A tyrosine stands out at this binding site, its large aromatic ring carried on a helix beside a loop and a short stretch of strand. It belongs to the target, a bacterial protein containing a HicB-like antitoxin domain of a toxin-antitoxin system. The binder is a 92-residue helical minibinder that meets it with helices 3 and 4.

Target sequence: MGKSTKDTKNKVKILQYNAIFQEEKEGGFSVWVPALPGCCSQGETFEEAVENIKEAIELYLEAEPRILEYKDEAKERQFLIPIKVSYA

Starting binder: SAERLRREAREALARLVRAVERYVGEVEDGELAEKVRELAEALKTAVGEEDYRAAIKSALMIGRYANDSPEIMPLSQELIHVLVRLAGPQRQ

In silico complex, binder last:
């Protein structure tokens, strides 16, 4: 099953996007959406950053609705892991 | 306050617009340069009209098309942050 549940006839589509959060040294969070280049926001708390990036995603899709025609199933299986390397 | 946020938005807008002007002057892809220039004009218009939803859309699209610019991306993020505060239902 994909990342969204569609409702027909004047209904909101339910979509899922992965967001990456960066806690800042001065406090607060920066957040961006890798699948949507340029889609970013911030918040003073985690919850604020979540709300702000959600709104940014909605506006991004309004500005470029052709993104909804693209399906990238690979992003649904994405994860982040740390990779240690040695460097001299 | 809303007045402080409006001033911050104008200052962040000015910084982003200057970065866009440098970017479009350096990009060899004329269609890309024209697209980013058009978005910057739309952004300036939207901010001046206090249409913050339209402004956020334009700023997000500048980041989409100029996502390879290390100068534009942080400036776009800064402006969007202020614009979201101005436009959001949780800001009065």
């Amino acid at each position: 099953m994909g990342k969204s549940t569609k409702d027909t006839k004047n209904k909101v589509k339910i979509l899922q996007y992965n967001a990456i959060f960066q806690e800042e040294k001065e406090g607060g969070f920066s957040v961006w959406v890798p699948a949507l280049p340029g889609c970013c926001s911030q918040g003073e708390t985690f919850e604020e950053a979540v709300e702000n990036i959600k709104e940014a995603i909605e506006l991004y899709l309004e500005a470029e609705p052709r993104i909804l025609e693209y399906k990238d199933e690979a992003k649904e299986r994405q994860f982040l892991i740390p990779i240690k390397v040695s460097y001299a | 306050s809303a007045e402080r946020l409006r001033r911050e938005a104008r200052e962040a807008l000015a910084r982003l617009v200057r970065a866009v002007e440098r970017y479009v002057g350096e990009v060899e892809d004329g269609e890309l340069a024209e697209k980013v220039r058009e978005l910057a004009e739309a952004l300036k218009t939207a901010v001046g009209e206090e249409d913050y939803r339209a402004a956020i859309k334009s700023a997000l699209m500048i980041g989409r098309y100029a996502n390879d610019s290390p100068e534009i991306m942080p400036l776009s993020q800064e402006l969007i942050h202020v614009l979201v505060r101005l436009a959001g239902p949780q800001r009065q």

All the complexes here are computer models, and every binding outcome is predicted from them rather than measured. Each mutant is built on the running best, at first the starting binder, and compared with it. Mutations are always in the binder.

## Mutant 1: L60→N and R85→Y

Binder L60, on helix 3, nestles against target C39, A56, L59 and Y60. Binder R85, on helix 4, forms a salt bridge with target E44. Should L60→N with R85→Y be considered a downgrade from the running best?

Result: Yes, a large predicted downgrade. The model finds no reliable binding arrangement. Putting a polar amide in a hydrophobic patch and removing a salt bridge could each be costly.

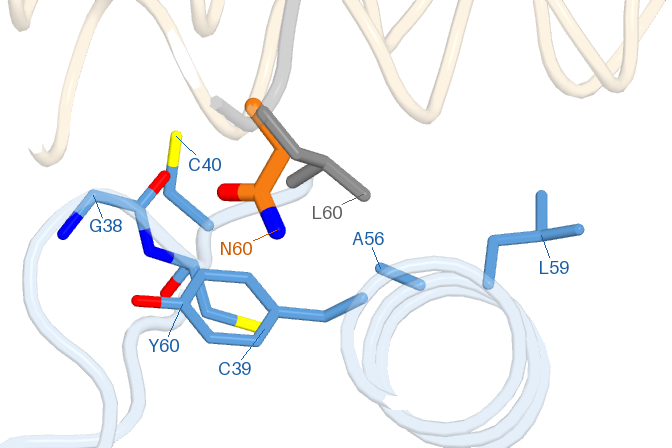
L60→N laid onto the earlier pose near target C39, A56, L59 and Y60, with the old side chain gray, the new one orange and target residues blue. Here and below, any dashes link polar atoms that lie close in one sampled model; the text follows the consensus of the predictions, so the two can differ.

## Mutant 2: K35→R and Q77→R

Binder K35, on helix 2, makes no lasting target contact. Binder Q77, on helix 4, rests on target C40 and hydrogen bonds to the backbone of target S41. How would K35→R with Q77→R change the interaction?

Result: It is predicted to strengthen it, and both mutations enter the running best. R77 lies across target S30, C40 and Q42 and hydrogen bonds to Q42, while R35 stays out of contact. Arginine's reach along these polar strands is the likelier explanation, though neither mutation is tested alone.

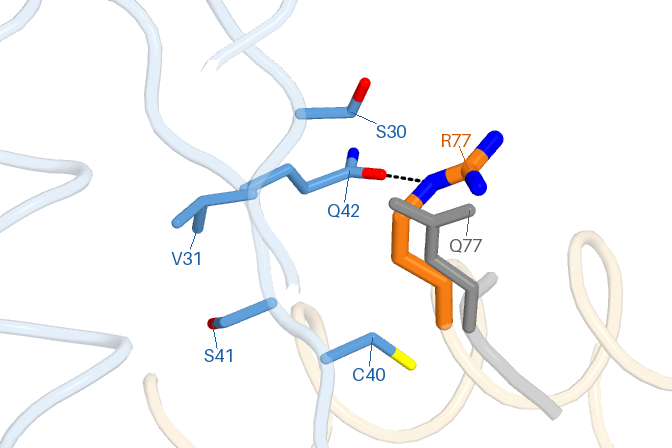
Q77→R beside target S30, C40, S41 and Q42.

## Mutant 3: R64→K

Binder R64, on helix 3, hydrogen bonds to target Y60 and leans on target Y60, E64 and I67. What does R64→K do to affinity for the target?

Result: It lowers the predicted affinity. Lysine still touches target Y60 and E64, but loses the hydrogen bond and the contact with I67. Since the charge is unchanged, the length and flat, hydrogen-bonding tip of arginine probably matter here.

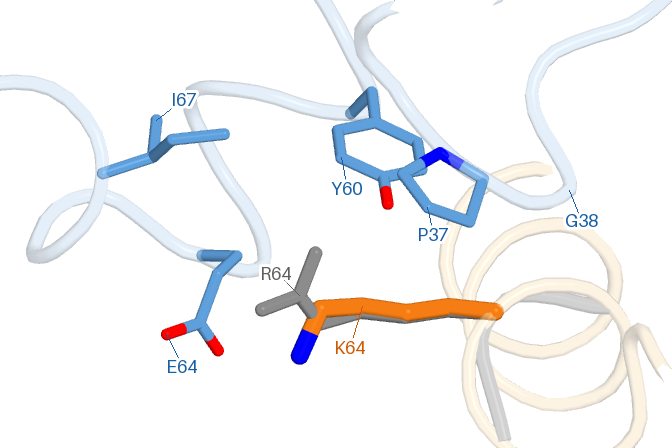
R64→K beside target Y60, E64 and I67.

## Mutant 4: L60→D and R64→N

Binder L60 sits against target A56, L59 and Y60, and binder R64 hydrogen bonds to that same tyrosine. How would you characterise the impact of L60→D with R64→N on the bound state?

Result: The modelled bound state is strongly destabilised, with no dependable placement of the binder. Burying a charged aspartate is usually expensive, and asparagine is probably too short to replace arginine. Their effects cannot be separated.

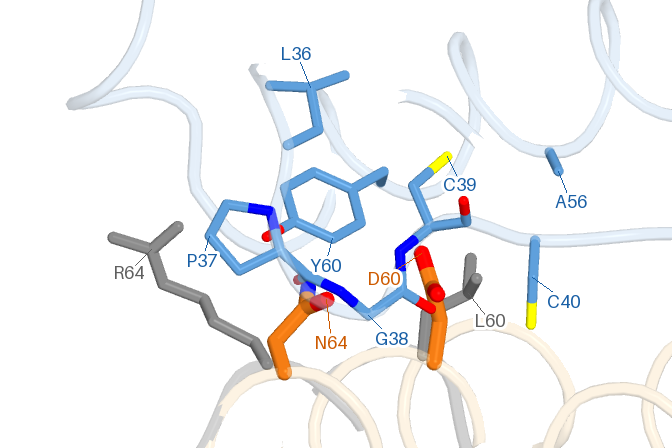
L60→D and R64→N laid onto the earlier pose near target C39, A56 and Y60.

## Mutant 5: R53→F

Binder R53, on helix 3, only grazes target E55 and L59 in the running best, although it pairs with target E62 in the starting model. Is R53→F a step down?

Result: Yes, a large predicted step down, and the binder's position becomes uncertain. Such light contacts do not explain the size of the loss. One possibility is that the nearby glutamates favor a positive, flexible side chain over an uncharged ring.

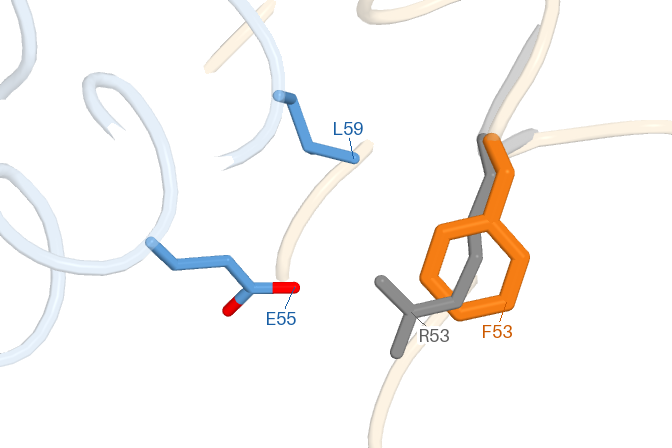
R53→F laid onto the earlier pose near target E55 and L59.

## Mutant 6: R64→K and R77→F

Binder R64 hydrogen bonds to target Y60, while binder R77 covers target S30, C40 and Q42 and hydrogen bonds to Q42. How would R64→K with R77→F change the interaction?

Result: It is predicted to weaken it greatly, leaving no trustworthy complex. R64→K alone costs less, so R77→F probably adds to the damage. A rigid ring that cannot donate a conventional hydrogen bond seems a poor partner for these strands.

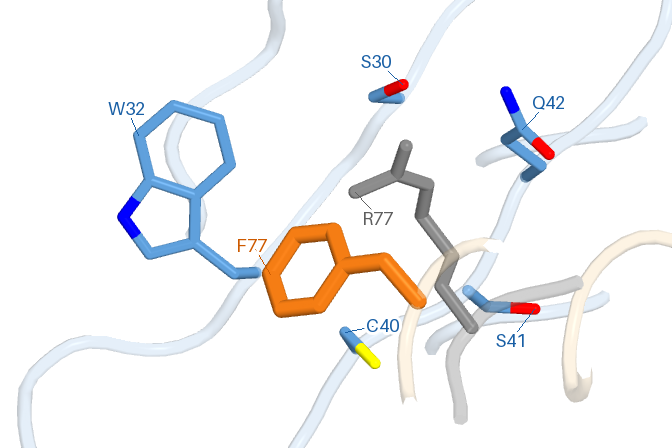
R77→F beside target S30, W32, C40 and Q42.

## Mutant 7: R64→K and Y65→F

Binder R64 contacts target Y60, E64 and I67, and its neighbor Y65 just brushes target E64. What do R64→K and Y65→F do to affinity?

Result: They lower the predicted affinity. K64 again lacks the hydrogen bond to target Y60, and F65 keeps no regular target contact. The outcome resembles R64→K alone, so removing the binder tyrosine's hydroxyl has no clear effect of its own.

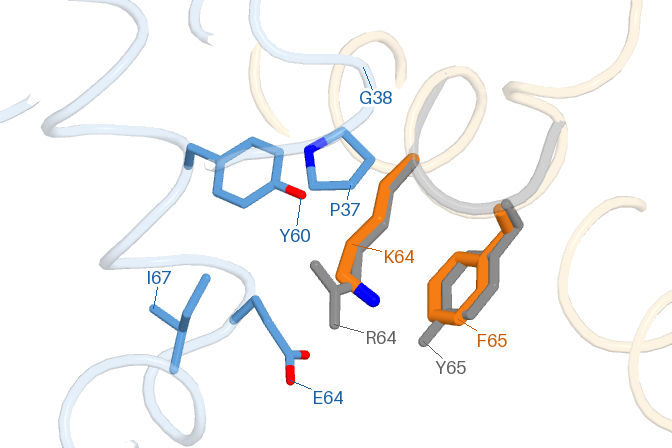
R64→K and Y65→F beside target Y60, E64 and I67.

## Mutant 8: I56→V and E78→N

Binder I56, on helix 3, rests against target L59, and binder E78, on helix 4, lightly touches target Q42. How do I56→V and E78→N affect the bound state?

Result: The modelled bound state is essentially unaltered, and neither mutation is kept. V56 still meets target L59, and N78 remains at the fringe of Q42. A slightly smaller hydrophobic side chain appears sufficient at binder position 56.

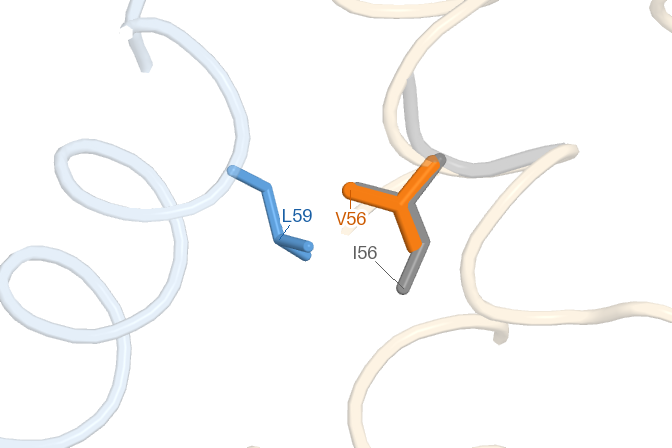
I56→V beside target L59.

## Mutant 9: R77→L

Binder R77 spans target S30, C40 and Q42, with a hydrogen bond to Q42. Does R77→L count as a downgrade?

Result: Yes, a large predicted downgrade. Leucine touches target C40, S41 and Q42, but misses S30 and cannot hydrogen bond through its side chain. Binder H81 picks up a hydrogen bond to target Q42 without rescuing the design. As with phenylalanine, the inference is that hydrophobic contact cannot replace a long polar side chain here.

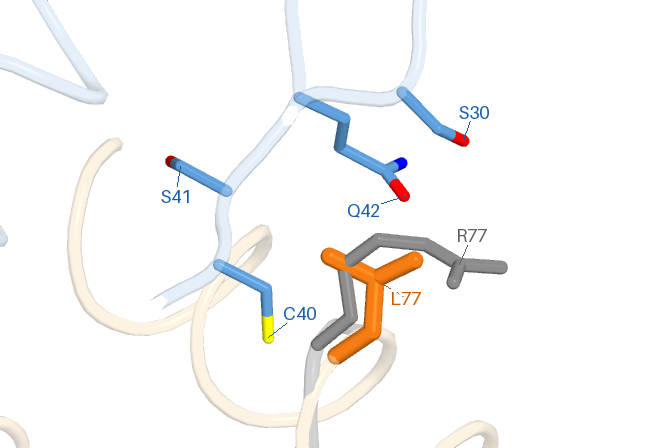
R77→L beside target S30, C40, S41 and Q42.

## Mutant 10: R64→M and M73→S

Binder R64 hydrogen bonds to target Y60, and binder M73, on helix 4, lies against the target loop at G38. How would R64→M with M73→S change the interaction?

Result: It is expected to weaken it sharply, and no convincing arrangement emerges. Methionine lacks arginine's charge and hydrogen-bond donors, while serine may be too short to reach the loop. Either could contribute.

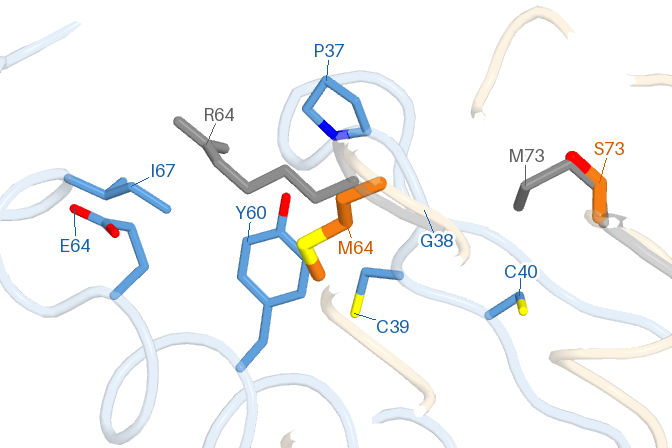
R64→M and M73→S laid onto the earlier pose near target G38, Y60, E64 and I67.

## Mutant 11: G63→E and E78→R

Binder G63, on helix 3, skims target P37 and G38, and binder E78 is in marginal contact with target Q42. What do G63→E and E78→R do to affinity?

Result: They greatly lower the predicted affinity, and the model cannot place the binder reliably. Glycine may leave room for the target loop that glutamate would crowd. The charge reversal at binder position 78 could also be responsible.

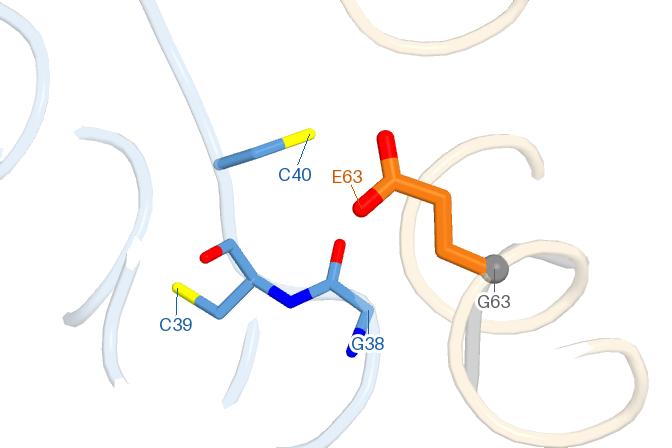
G63→E laid onto the earlier pose near target G38, C39 and C40.

## Mutant 12: I80→V and Q92→D

Binder I80, on helix 4, makes faint contact with target C40, while the terminal Q92 has no persistent partner on the target. What is the impact of I80→V with Q92→D on the bound state?

Result: The modelled bound state is destabilised. V80 still grazes target C40 and D92 stays out of contact, so the contacts do not explain the loss.

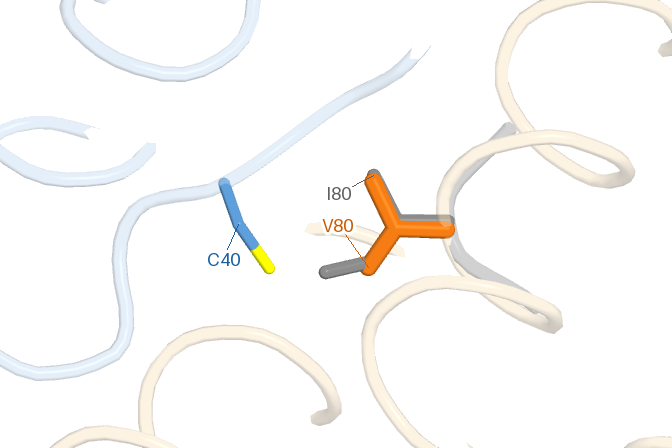
I80→V beside target C40.

## Mutant 13: V24→A and L60→I

Binder V24, on helix 1, lies outside the interface, and binder L60 presses against target A56, L59 and Y60. Should V24→A with L60→I be considered a downgrade?

Result: No, a predicted upgrade, and both mutations join the running best. I60 touches target A56 and Y60 but not L59, and A24 remains out of contact. Binder Y65 gains a hydrogen bond to target E64, binder H81 gains one to the backbone of target S41, and binder I80 settles onto target C40. Binder K57, M61 and M73 lose packing against target E62, E64 and G38, respectively.

Isoleucine keeps leucine's size and hydrophobicity with different branching, which may reseat the helices. A contribution from V24→A cannot be excluded.

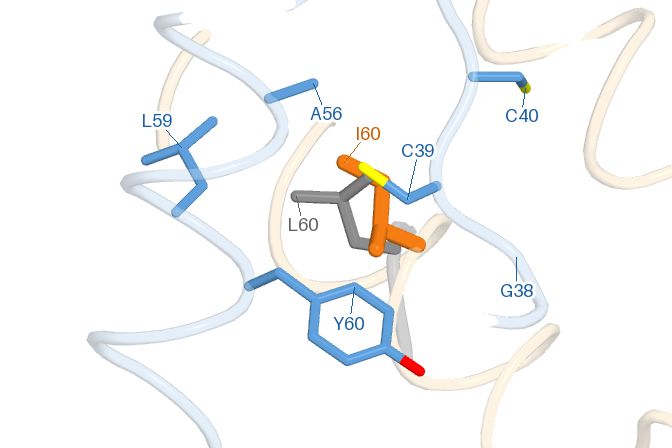
L60→I beside target C39, A56, L59 and Y60.

## Mutant 14: I60→F and R64→M

Binder I60 fits against target A56 and Y60, and binder R64 hydrogen bonds to target Y60. How would I60→F with R64→M change the interaction?

Result: It is predicted to weaken it severely, with no well-defined complex. The ring may be too bulky for this patch. However, methionine also removes arginine's hydrogen bond, so the loss cannot be assigned to phenylalanine.

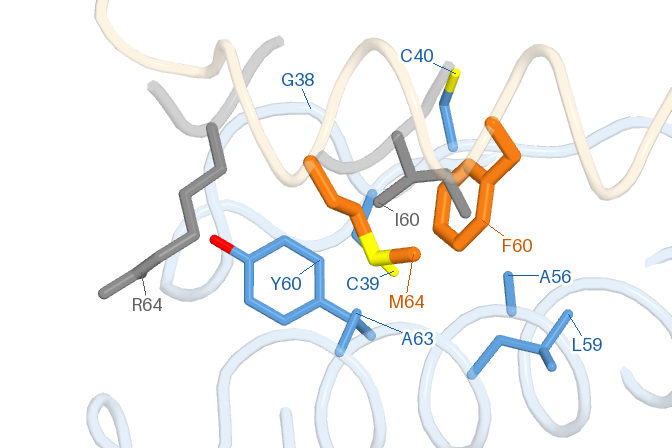
I60→F and R64→M beside target A56, L59, Y60 and A63.

## Mutant 15: S76→Q

Binder S76, on helix 4, has no consistent contact with the target. What does S76→Q do to affinity?

Result: It raises the predicted affinity, and the mutation enters the running best. Q76 hydrogen bonds to the backbone of target G38. Glycine leaves its backbone accessible, and glutamine apparently spans a gap that serine cannot.

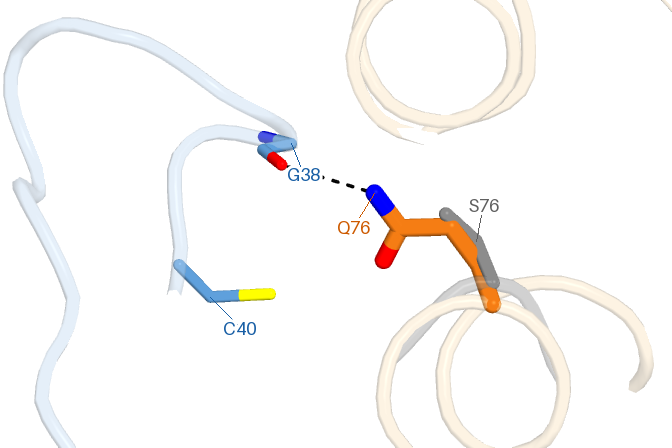
S76→Q beside target G38 and C40.

## Mutant 16: R53→N and R91→K

In the running best, binder R53 lies on target L59 and forms a salt bridge with target E62. Binder R91, in the tail, has no lasting target contact. How do R53→N and R91→K affect the bound state?

Result: The modelled bound state is strongly destabilised. Neither new residue holds a target contact. Binder I56 also leaves target L59, and binder R64 loses its packing against target E64 and I67. R53→N is the likelier cause, since, like R53→F, it removes a long, positive side chain near an acidic surface.

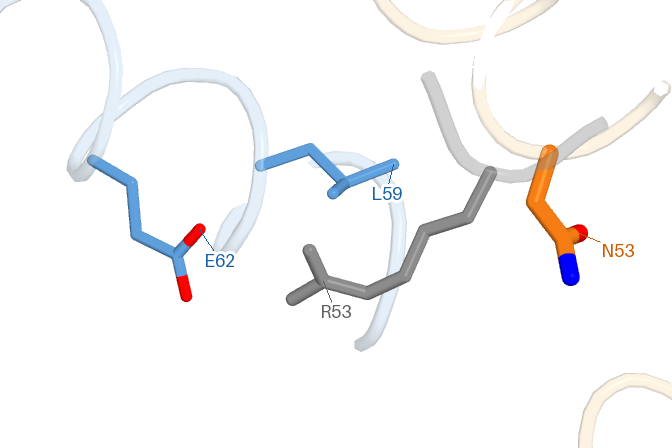
R53→N beside target L59 and E62.

## Mutant 17: I56→S and I60→V

Binder I56 contacts target L59, and binder I60 contacts target A56 and Y60. Is I56→S with I60→V a downgrade?

Result: Yes, a large predicted downgrade, with no credible docking position. Both side chains shrink and one becomes polar, which probably leaves the hydrophobic face of the target helix poorly covered. The share of each mutation is unknown.

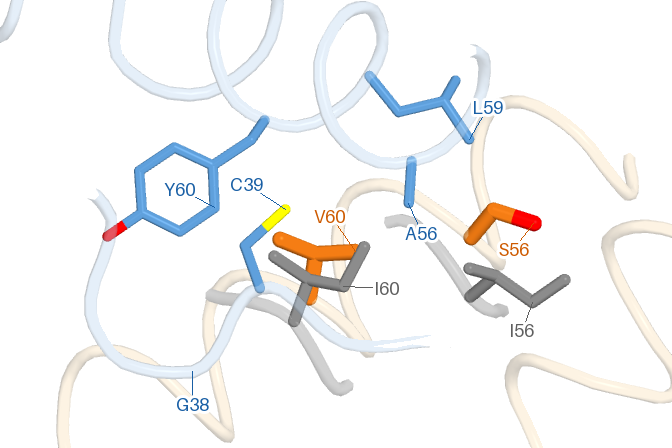
I60→V and I56→S laid onto the earlier pose near target A56, L59 and Y60.

## What the target wants

The best design overall is mutant 15, which carries V24→A, K35→R, L60→I, S76→Q and Q77→R. It is predicted to bind far better than the starting binder, and its interface is modelled with confidence.

Final binder: SAERLRREAREALARLVRAVERYAGEVEDGELAERVRELAEALKTAVGEEDYRAAIKSAIMIGRYANDSPEIMPLQRELIHVLVRLAGPQRQ

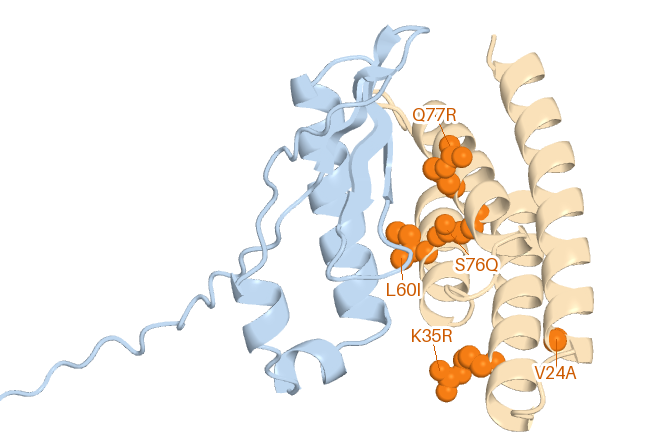
The final complex, with the target pale blue, the binder pale orange and side chains that differ from the start as orange spheres.

On binder helix 3, the predictions favor a hydrophobic center with long, positive side chains around it. Isoleucine at 60 meets target A56 and Y60, isoleucine or valine at 56 covers target L59, and M61 lies on target Y60 and A63. Arginine is preferred at 64, where it hydrogen bonds to target Y60, and at 53, where it joins binder K57 in pairing with target E62.

On helix 4, they favor polar side chains with reach: glutamine at 76 for the backbone of target G38, and arginine at 77 over the strands. R77 retains only its contact with target C40 in the final model, so its earlier hydrogen bond may not be the whole explanation. Binder I80 on target C40, H81 at target S41, V84 on target Q42 and N52, and R85 paired with target E44 complete this side, though none is tested alone.

The clearest things to avoid in the binder, by these predictions, are phenylalanine at 53, lysine at 64 and leucine at 77. Paired mutations also caution against polar, smaller or aromatic residues at 60, serine at 56, and glutamate in place of the glycine at 63.